A lysine on a helix of the target, the divalent-cation tolerance protein CutA from a candidate division SR1 bacterium, offers a binder both a charged tip and a greasy stem. The binder here is a nanobody, numbered sequentially along its chain rather than by an antibody scheme. Every structure and binding outcome below is computed, not measured.

Target sequence: MKILLTTYPNEAVKLRQLLTTLLKKKLIACANVMNYGKSYFLREGKIAKEEEKIILMKFPAAKEQELMSLIKELHPYDIPELIVLKPESIDNDYLKRGKEVTSE

Starting nanobody: EVKLVESGGGLVQPGGSLRLSCAASGSIASMKSVGWYRQTPGKQRDLVADIFASGTIFYGDSVKGRFTISRDNTKNTVYLQMNSLKPEDTAVYYCYGKYLNYPKYWGQGTQVTVSS

Predicted starting complex, target first:
């Protein structure tokens, strides 16, 4: 099981349908949606601020390429933030549940 | 630069149907997504339907099951079949398109009025 960190604009209907599509295809076990207030970054030498959501998705490692390909298509940003995290450890019962819900 | 032109709007009774068309001056096959939004006075534009290059489709909650988006890449045209229309569907309907690395393109809108 791996974790995908991404951000998403404040477009709740599209986000719900993205997540529903990923869940129905069994590409992710679950997603946590956090209503993040602001992102801070440099744009052309100036500090920029954007309001957006932070999304954590738990997914089976074997499905990483398919998940990334579909998210890149359906994500509204041209270059979405897509950061894969590998957990050092996962509770055994949680890992079993995640594998069951993503099994064909 | 792509130009989008909507047509097919008008007045219809509740329960009726309309079909909107959106003709693009450029290729819709190379768009990341193309679709329809609608706006009532004083409100933000709401998603009606969005179709992606792969054929994946997102619908707005209030129109799912009643509206169908489709496209013809050879004619560079996007369609919106609207069935079981309700007074709440009264709005200006905007076609839009999105190429990778370009701002969204918007049409000038077509009025749909469902009289009750």
């Amino acid at each position: 099981m791996k974790i995908l960190l991404t951000t998403y604009p404040n477009e709740a209907v599209k986000l719900r349908q993205l997540l529903t599509t990923l869940l129905k295809k069994k590409l992710i076990a679950c997603a946590n949606v956090m209503n993040y207030g602001k992102s801070y970054f440099l744009r052309e030498g100036k500090i920029a601020k954007e309001e957006e959501k932070i999304i954590l998705m738990k997914f089976p490692a074997a499905k990483e390429q398919e998940l990334m390909s579909l998210i890149k298509e359906l994500h509204p940003y041209d270059i979405p933030e897509l950061i894969v995290l590998k957990p050092e450890s996962i509770d055994n019962d949680y890992l079993k549940r995640g594998k069951e819900v993503t099994s064909e | 630069e792509v130009k989008l032109v909507e047509s097919g709007g008008g007045l219809v009774q509740p329960g009726g149907s309309l079909r909107l068309s959106c003709a693009a001056s450029g290729s819709i096959a190379s768009m990341k997504s193309v679709g329809w939004y609608r706006q009532t006075p004083g409100k933000q534009r709401d998603l009606v339907a969005d179709i992606f290059a792969s054929g994946t489709i997102f619908y707005g909650d209030s129109v799912k099951g009643r509206f169908t988006i489709s496209r013809d890449n050879t004619k560079n045209t996007v369609y919106l079949q609207m069935n079981s229309l309700k007074p709440e569907d009264t709005a200006v309907y905007y076609c839009y398109g999105k190429y990778l690395n370009y701002p969204k393109y918007w049409g000038q809108g077509t009025q749909v009025t469902v009289s009750s």

That lysine is target K14, and the nanobody surrounds it with Y37, L47, D50 and F58. CDR2 also covers target L74 and E73, CDR1 reaches the loop that follows them, and CDR3 meets target D78. Each variant is compared with the reference, the best design so far, which at first is the starting nanobody.

Here D50N with L100D lowers predicted binding sharply. In the reference, CDR2's D50 forms a salt bridge with target K14, and CDR3's L100 rests against target D78. The variant has no reliable placement, but removing one attraction while setting an acid beside another acid could explain the loss.

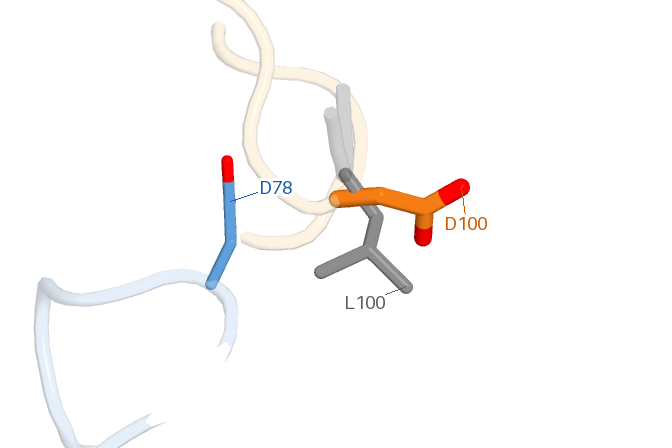
L100D is overlaid on the reference pose near target D78, with the old side chain gray, the new one orange and target residues blue. Here and below, any dashes link polar atoms that lie close in one sampled model; only those that persist from model to model count as bonds in the text.

If the binder is edited by F58I and Y99E, it is expected to bind far less strongly. The ring of F58 in CDR2 spans target K14, Q17, L18 and L74, whereas Y99 in CDR3 only grazes target D78. No dependable pose emerges. Isoleucine may cover too little surface, or D78 may repel the glutamate.

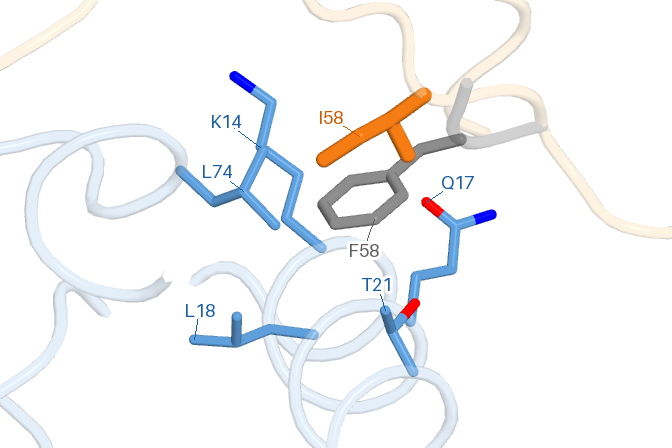
F58I is shown with target K14, Q17, L18, T21 and L74.

The predicted outcome of Y59G with N101S is a large loss of binding, with the pose left uncertain. Y59 in CDR2 and N101 in CDR3 use their backbones to hydrogen-bond to target Q17 and D78, respectively. Those backbone groups remain, so the contacts alone do not explain the loss, though glycine may loosen CDR2.

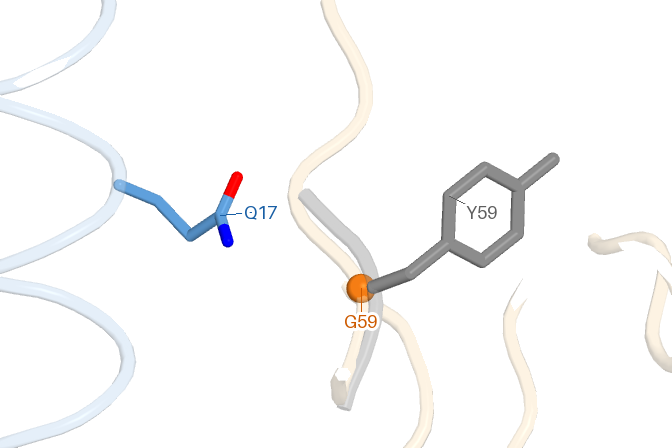
Y59G is shown beside target Q17.

K98R is likely a major setback for binding. K98 in CDR3 forms a salt bridge with target D78, and with arginine the complex cannot be modelled convincingly. Since the charge is unchanged, the reach and shape of the side chain probably matter too.

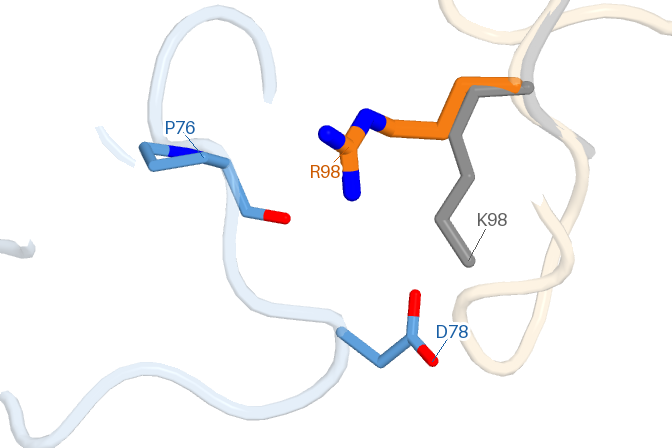
K98R is overlaid on the reference pose near target P76 and D78.

Basically, S33K with Y59F pushes predicted binding upward. F59 keeps the backbone hydrogen bond to target Q17, which needs no tyrosine hydroxyl. In CDR1, S33 had no stable contact, while K33 sits near the like-charged target K14, as the binder's K104 now does too. These contacts do not explain the gain. Both edits enter the reference.

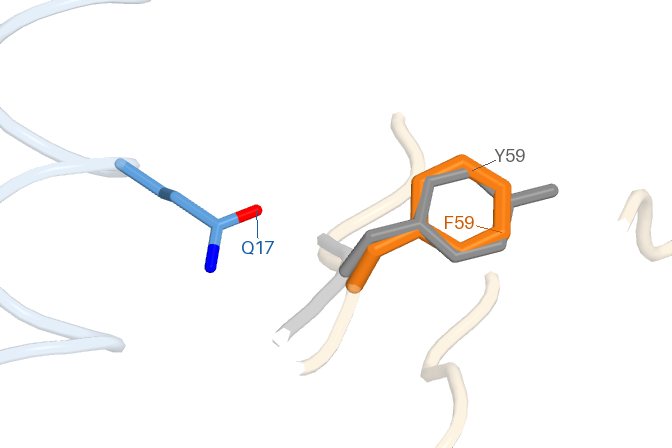
Y59F is shown beside target Q17.

Here G55D raises predicted binding. Neither glycine nor aspartate at this CDR2 position holds a lasting contact with the target, so the benefit may be indirect, perhaps through the loop's shape. The reference takes on D55.

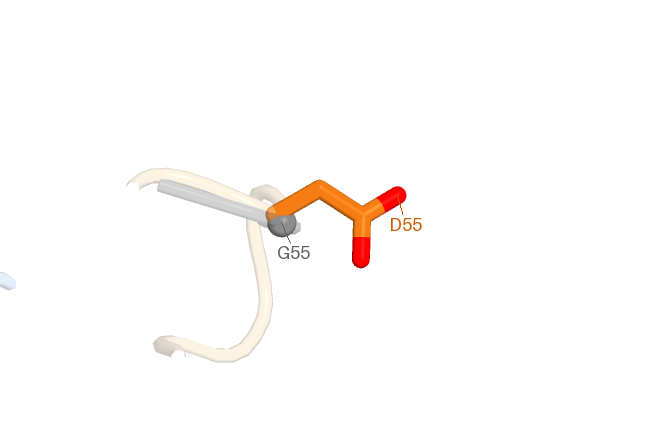
G55D is shown with no target residue near enough to draw.

If the binder is edited by F52R, it is predicted to bind much less strongly. F52 in CDR2 lies against target E73 and L74. Arginine might in principle pair with E73, but no trustworthy pose results, suggesting that this spot needs a broad nonpolar surface.

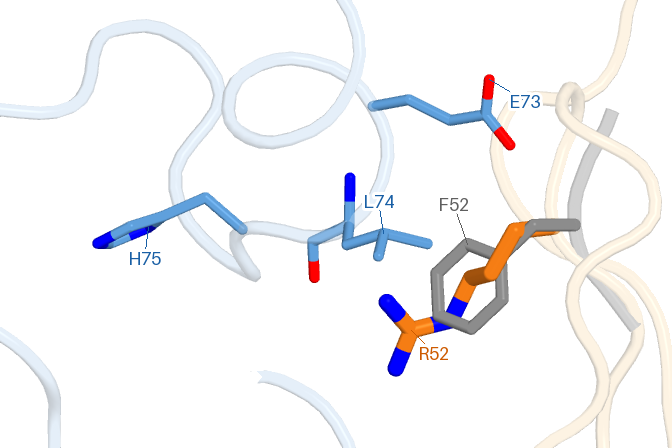
F52R is overlaid on the reference pose near target E73, L74 and H75.

The computed outcome of T56V with K104E is a gain in binding. In CDR2, valine swaps threonine's hydroxyl for a methyl, keeping the contact with target L74 and adding one with target T21. In CDR3, E104 makes no steady contact, but the positive charge near target K14 is gone. Better packing, less repulsion or both may contribute, and both edits join the reference.

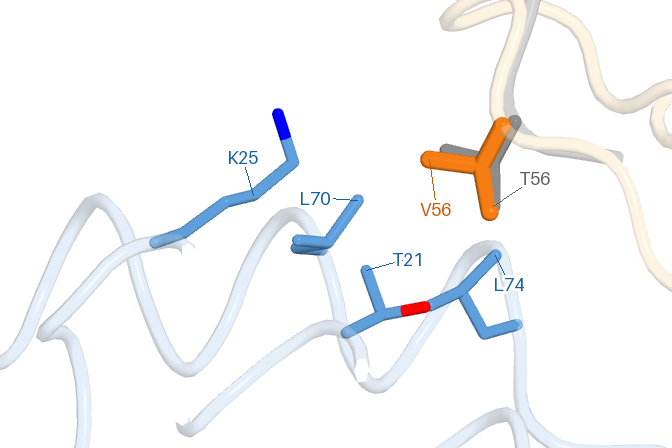
T56V is shown with target T21, K25, L70 and L74.

F52T with S54A is likely a serious setback, and the model finds no convincing pose. Threonine removes the ring that covers target E73 and L74. In CDR2 as well, S54 hydrogen-bonds to E73 through both backbone and hydroxyl, and alanine lacks the hydroxyl. Either loss could be responsible.

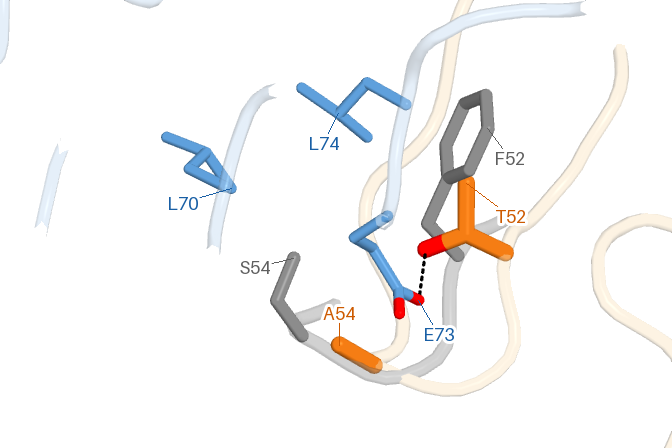
F52T and S54A are shown with target L70, E73 and L74.

Basically, V56I with I57F pushes predicted binding steeply downward. I56 still touches target L74 but loses T21, while CDR2 position 57 merely brushes target Q17 before and after. Elsewhere, the binder's D50 regains a salt bridge with target K14 that had faded in the reference, and K32 loses contact with target E73. The extra bulk may shift how the nanobody sits.

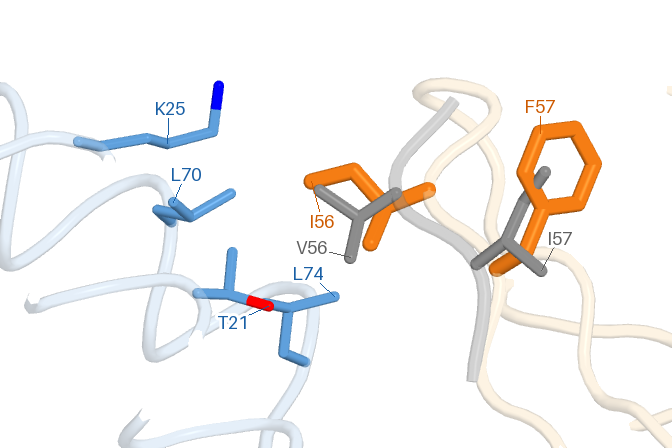
V56I and I57F are shown with target T21, K25, L70 and L74.

Here S54D lowers predicted binding severely and leaves the pose unresolved. Serine's hydroxyl can donate a hydrogen bond to target E73, whereas aspartate normally cannot, and it probably repels that glutamate as well.

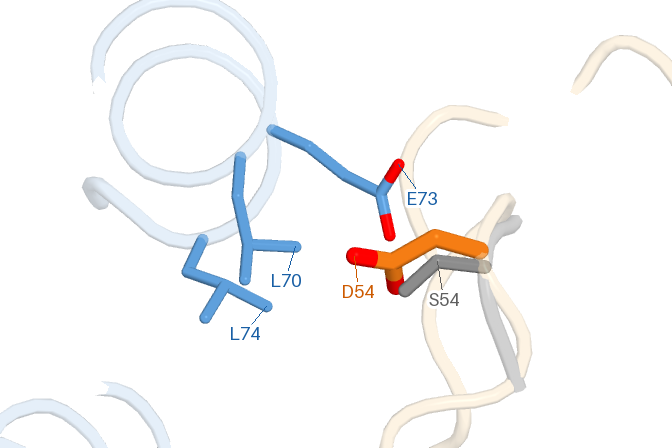
S54D is overlaid on the reference pose near target L70, E73 and L74.

If the binder is edited by F52D, it is expected to bind far more weakly. No credible complex forms in the model. Like arginine and threonine, aspartate cannot supply the ring's cover over target L74, and it would also bring negative charge toward target E73.

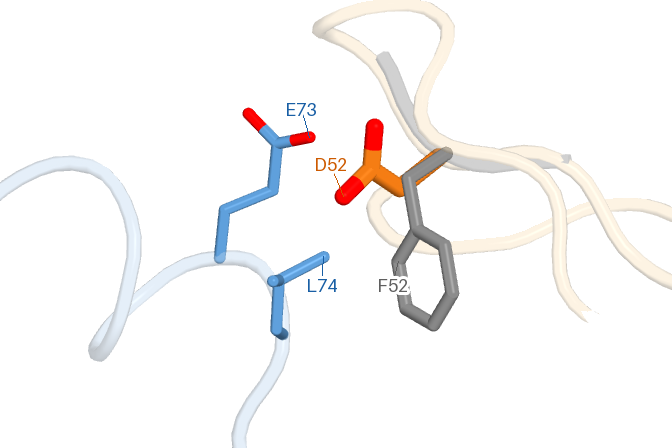
F52D is overlaid on the reference pose near target E73 and L74.

The predicted outcome of D50S with S54G is a heavy loss of binding, without a reliable pose. D50 only skims target K14 in the reference, while S54 hydrogen-bonds to target E73. The missing hydroxyl at 54 is therefore the likelier cause, though this variant cannot separate the edits.

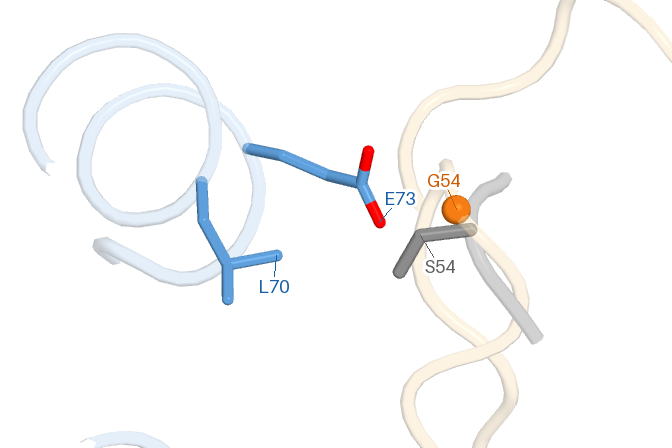
S54G is overlaid on the reference pose near target L70 and E73.

K32Y with F59N is likely a large setback, and the modelled placement is doubtful. K32 in CDR1 leans on target E73 and hydrogen-bonds to the backbone of target H75 and Y77. Tyrosine probably cannot mimic that flexible amine among the carbonyls. Replacing F59 may also unsettle its backbone bond to target Q17.

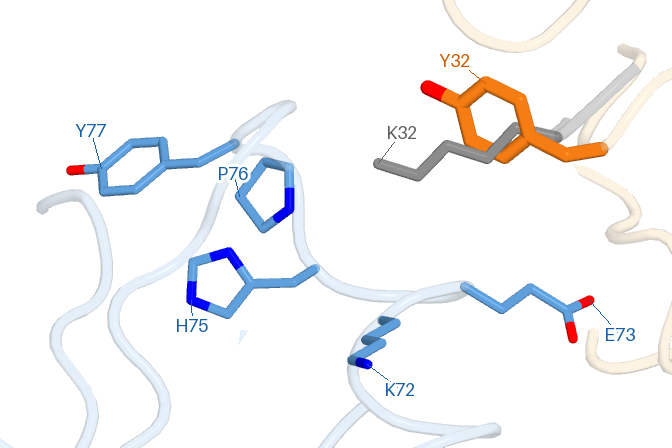
K32Y is shown with target K72, E73, H75, P76 and Y77.

Basically, S54H pushes predicted binding far downward, with no settled pose. Histidine can donate a hydrogen bond, but its ring may not fit where serine meets target E73. Taken with the other edits here, this suggests a need for a donor that is also small.

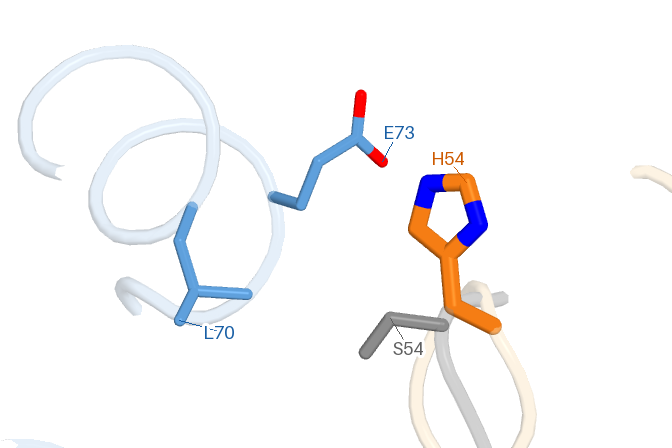
S54H is shown with target L70 and E73.

Here F59L with K98T lowers predicted binding markedly. L59 retains the backbone bond to target Q17, but T98 gives up the salt bridge with target D78. The binder's N101 gains contacts with target P76, Y77 and D78, while K32 loses its bonds to the target backbone and Y37 loses its bond to target K14. The lost salt bridge plausibly lets the interface slip, although F59L may contribute.

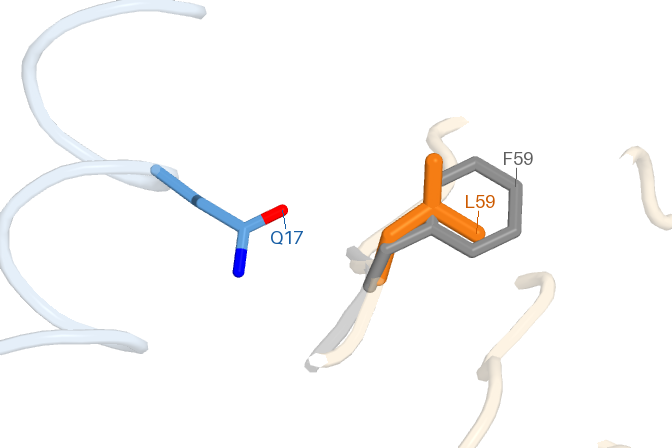
F59L is shown beside target Q17.

The best design overall carries S33K, G55D, T56V, Y59F and K104E. It is predicted to bind far better than the starting nanobody, with a confidently modelled interface.

Final nanobody: EVKLVESGGGLVQPGGSLRLSCAASGSIASMKKVGWYRQTPGKQRDLVADIFASDVIFFGDSVKGRFTISRDNTKNTVYLQMNSLKPEDTAVYYCYGKYLNYPEYWGQGTQVTVSS

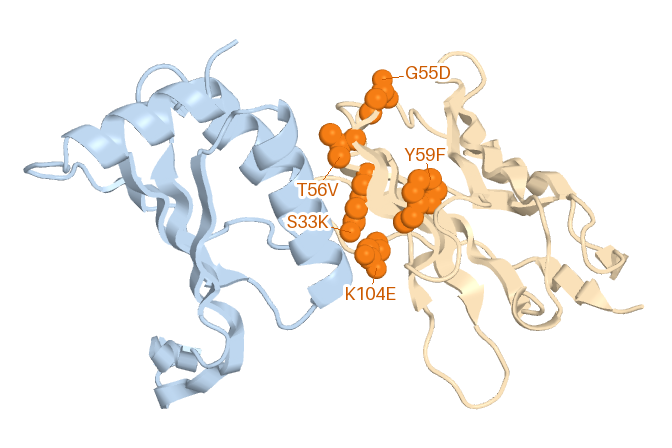
The final complex shows the target in pale blue and the binder in pale orange, with side chains that differ from the start as orange spheres.

For this target, the predictions favor a nonpolar CDR2 face over L74 and its neighbours, with phenylalanines at binder positions 52 and 58 and a compact valine at 56. They favor serine at 54 for target E73, lysine at 32 for the target's loop backbone, and lysine at 98 for target D78. Framework Y37 and L47 hold target K14, D61 pairs with target R16, and the backbones of 59 and 101 bond to target Q17 and D78.

The modelled gains come from modest changes around this core, and only G55D is isolated. The predictions argue against acids facing target E73 or D78, against replacing F52, S54 or K98, and against adding bulk at 56 and 57 together.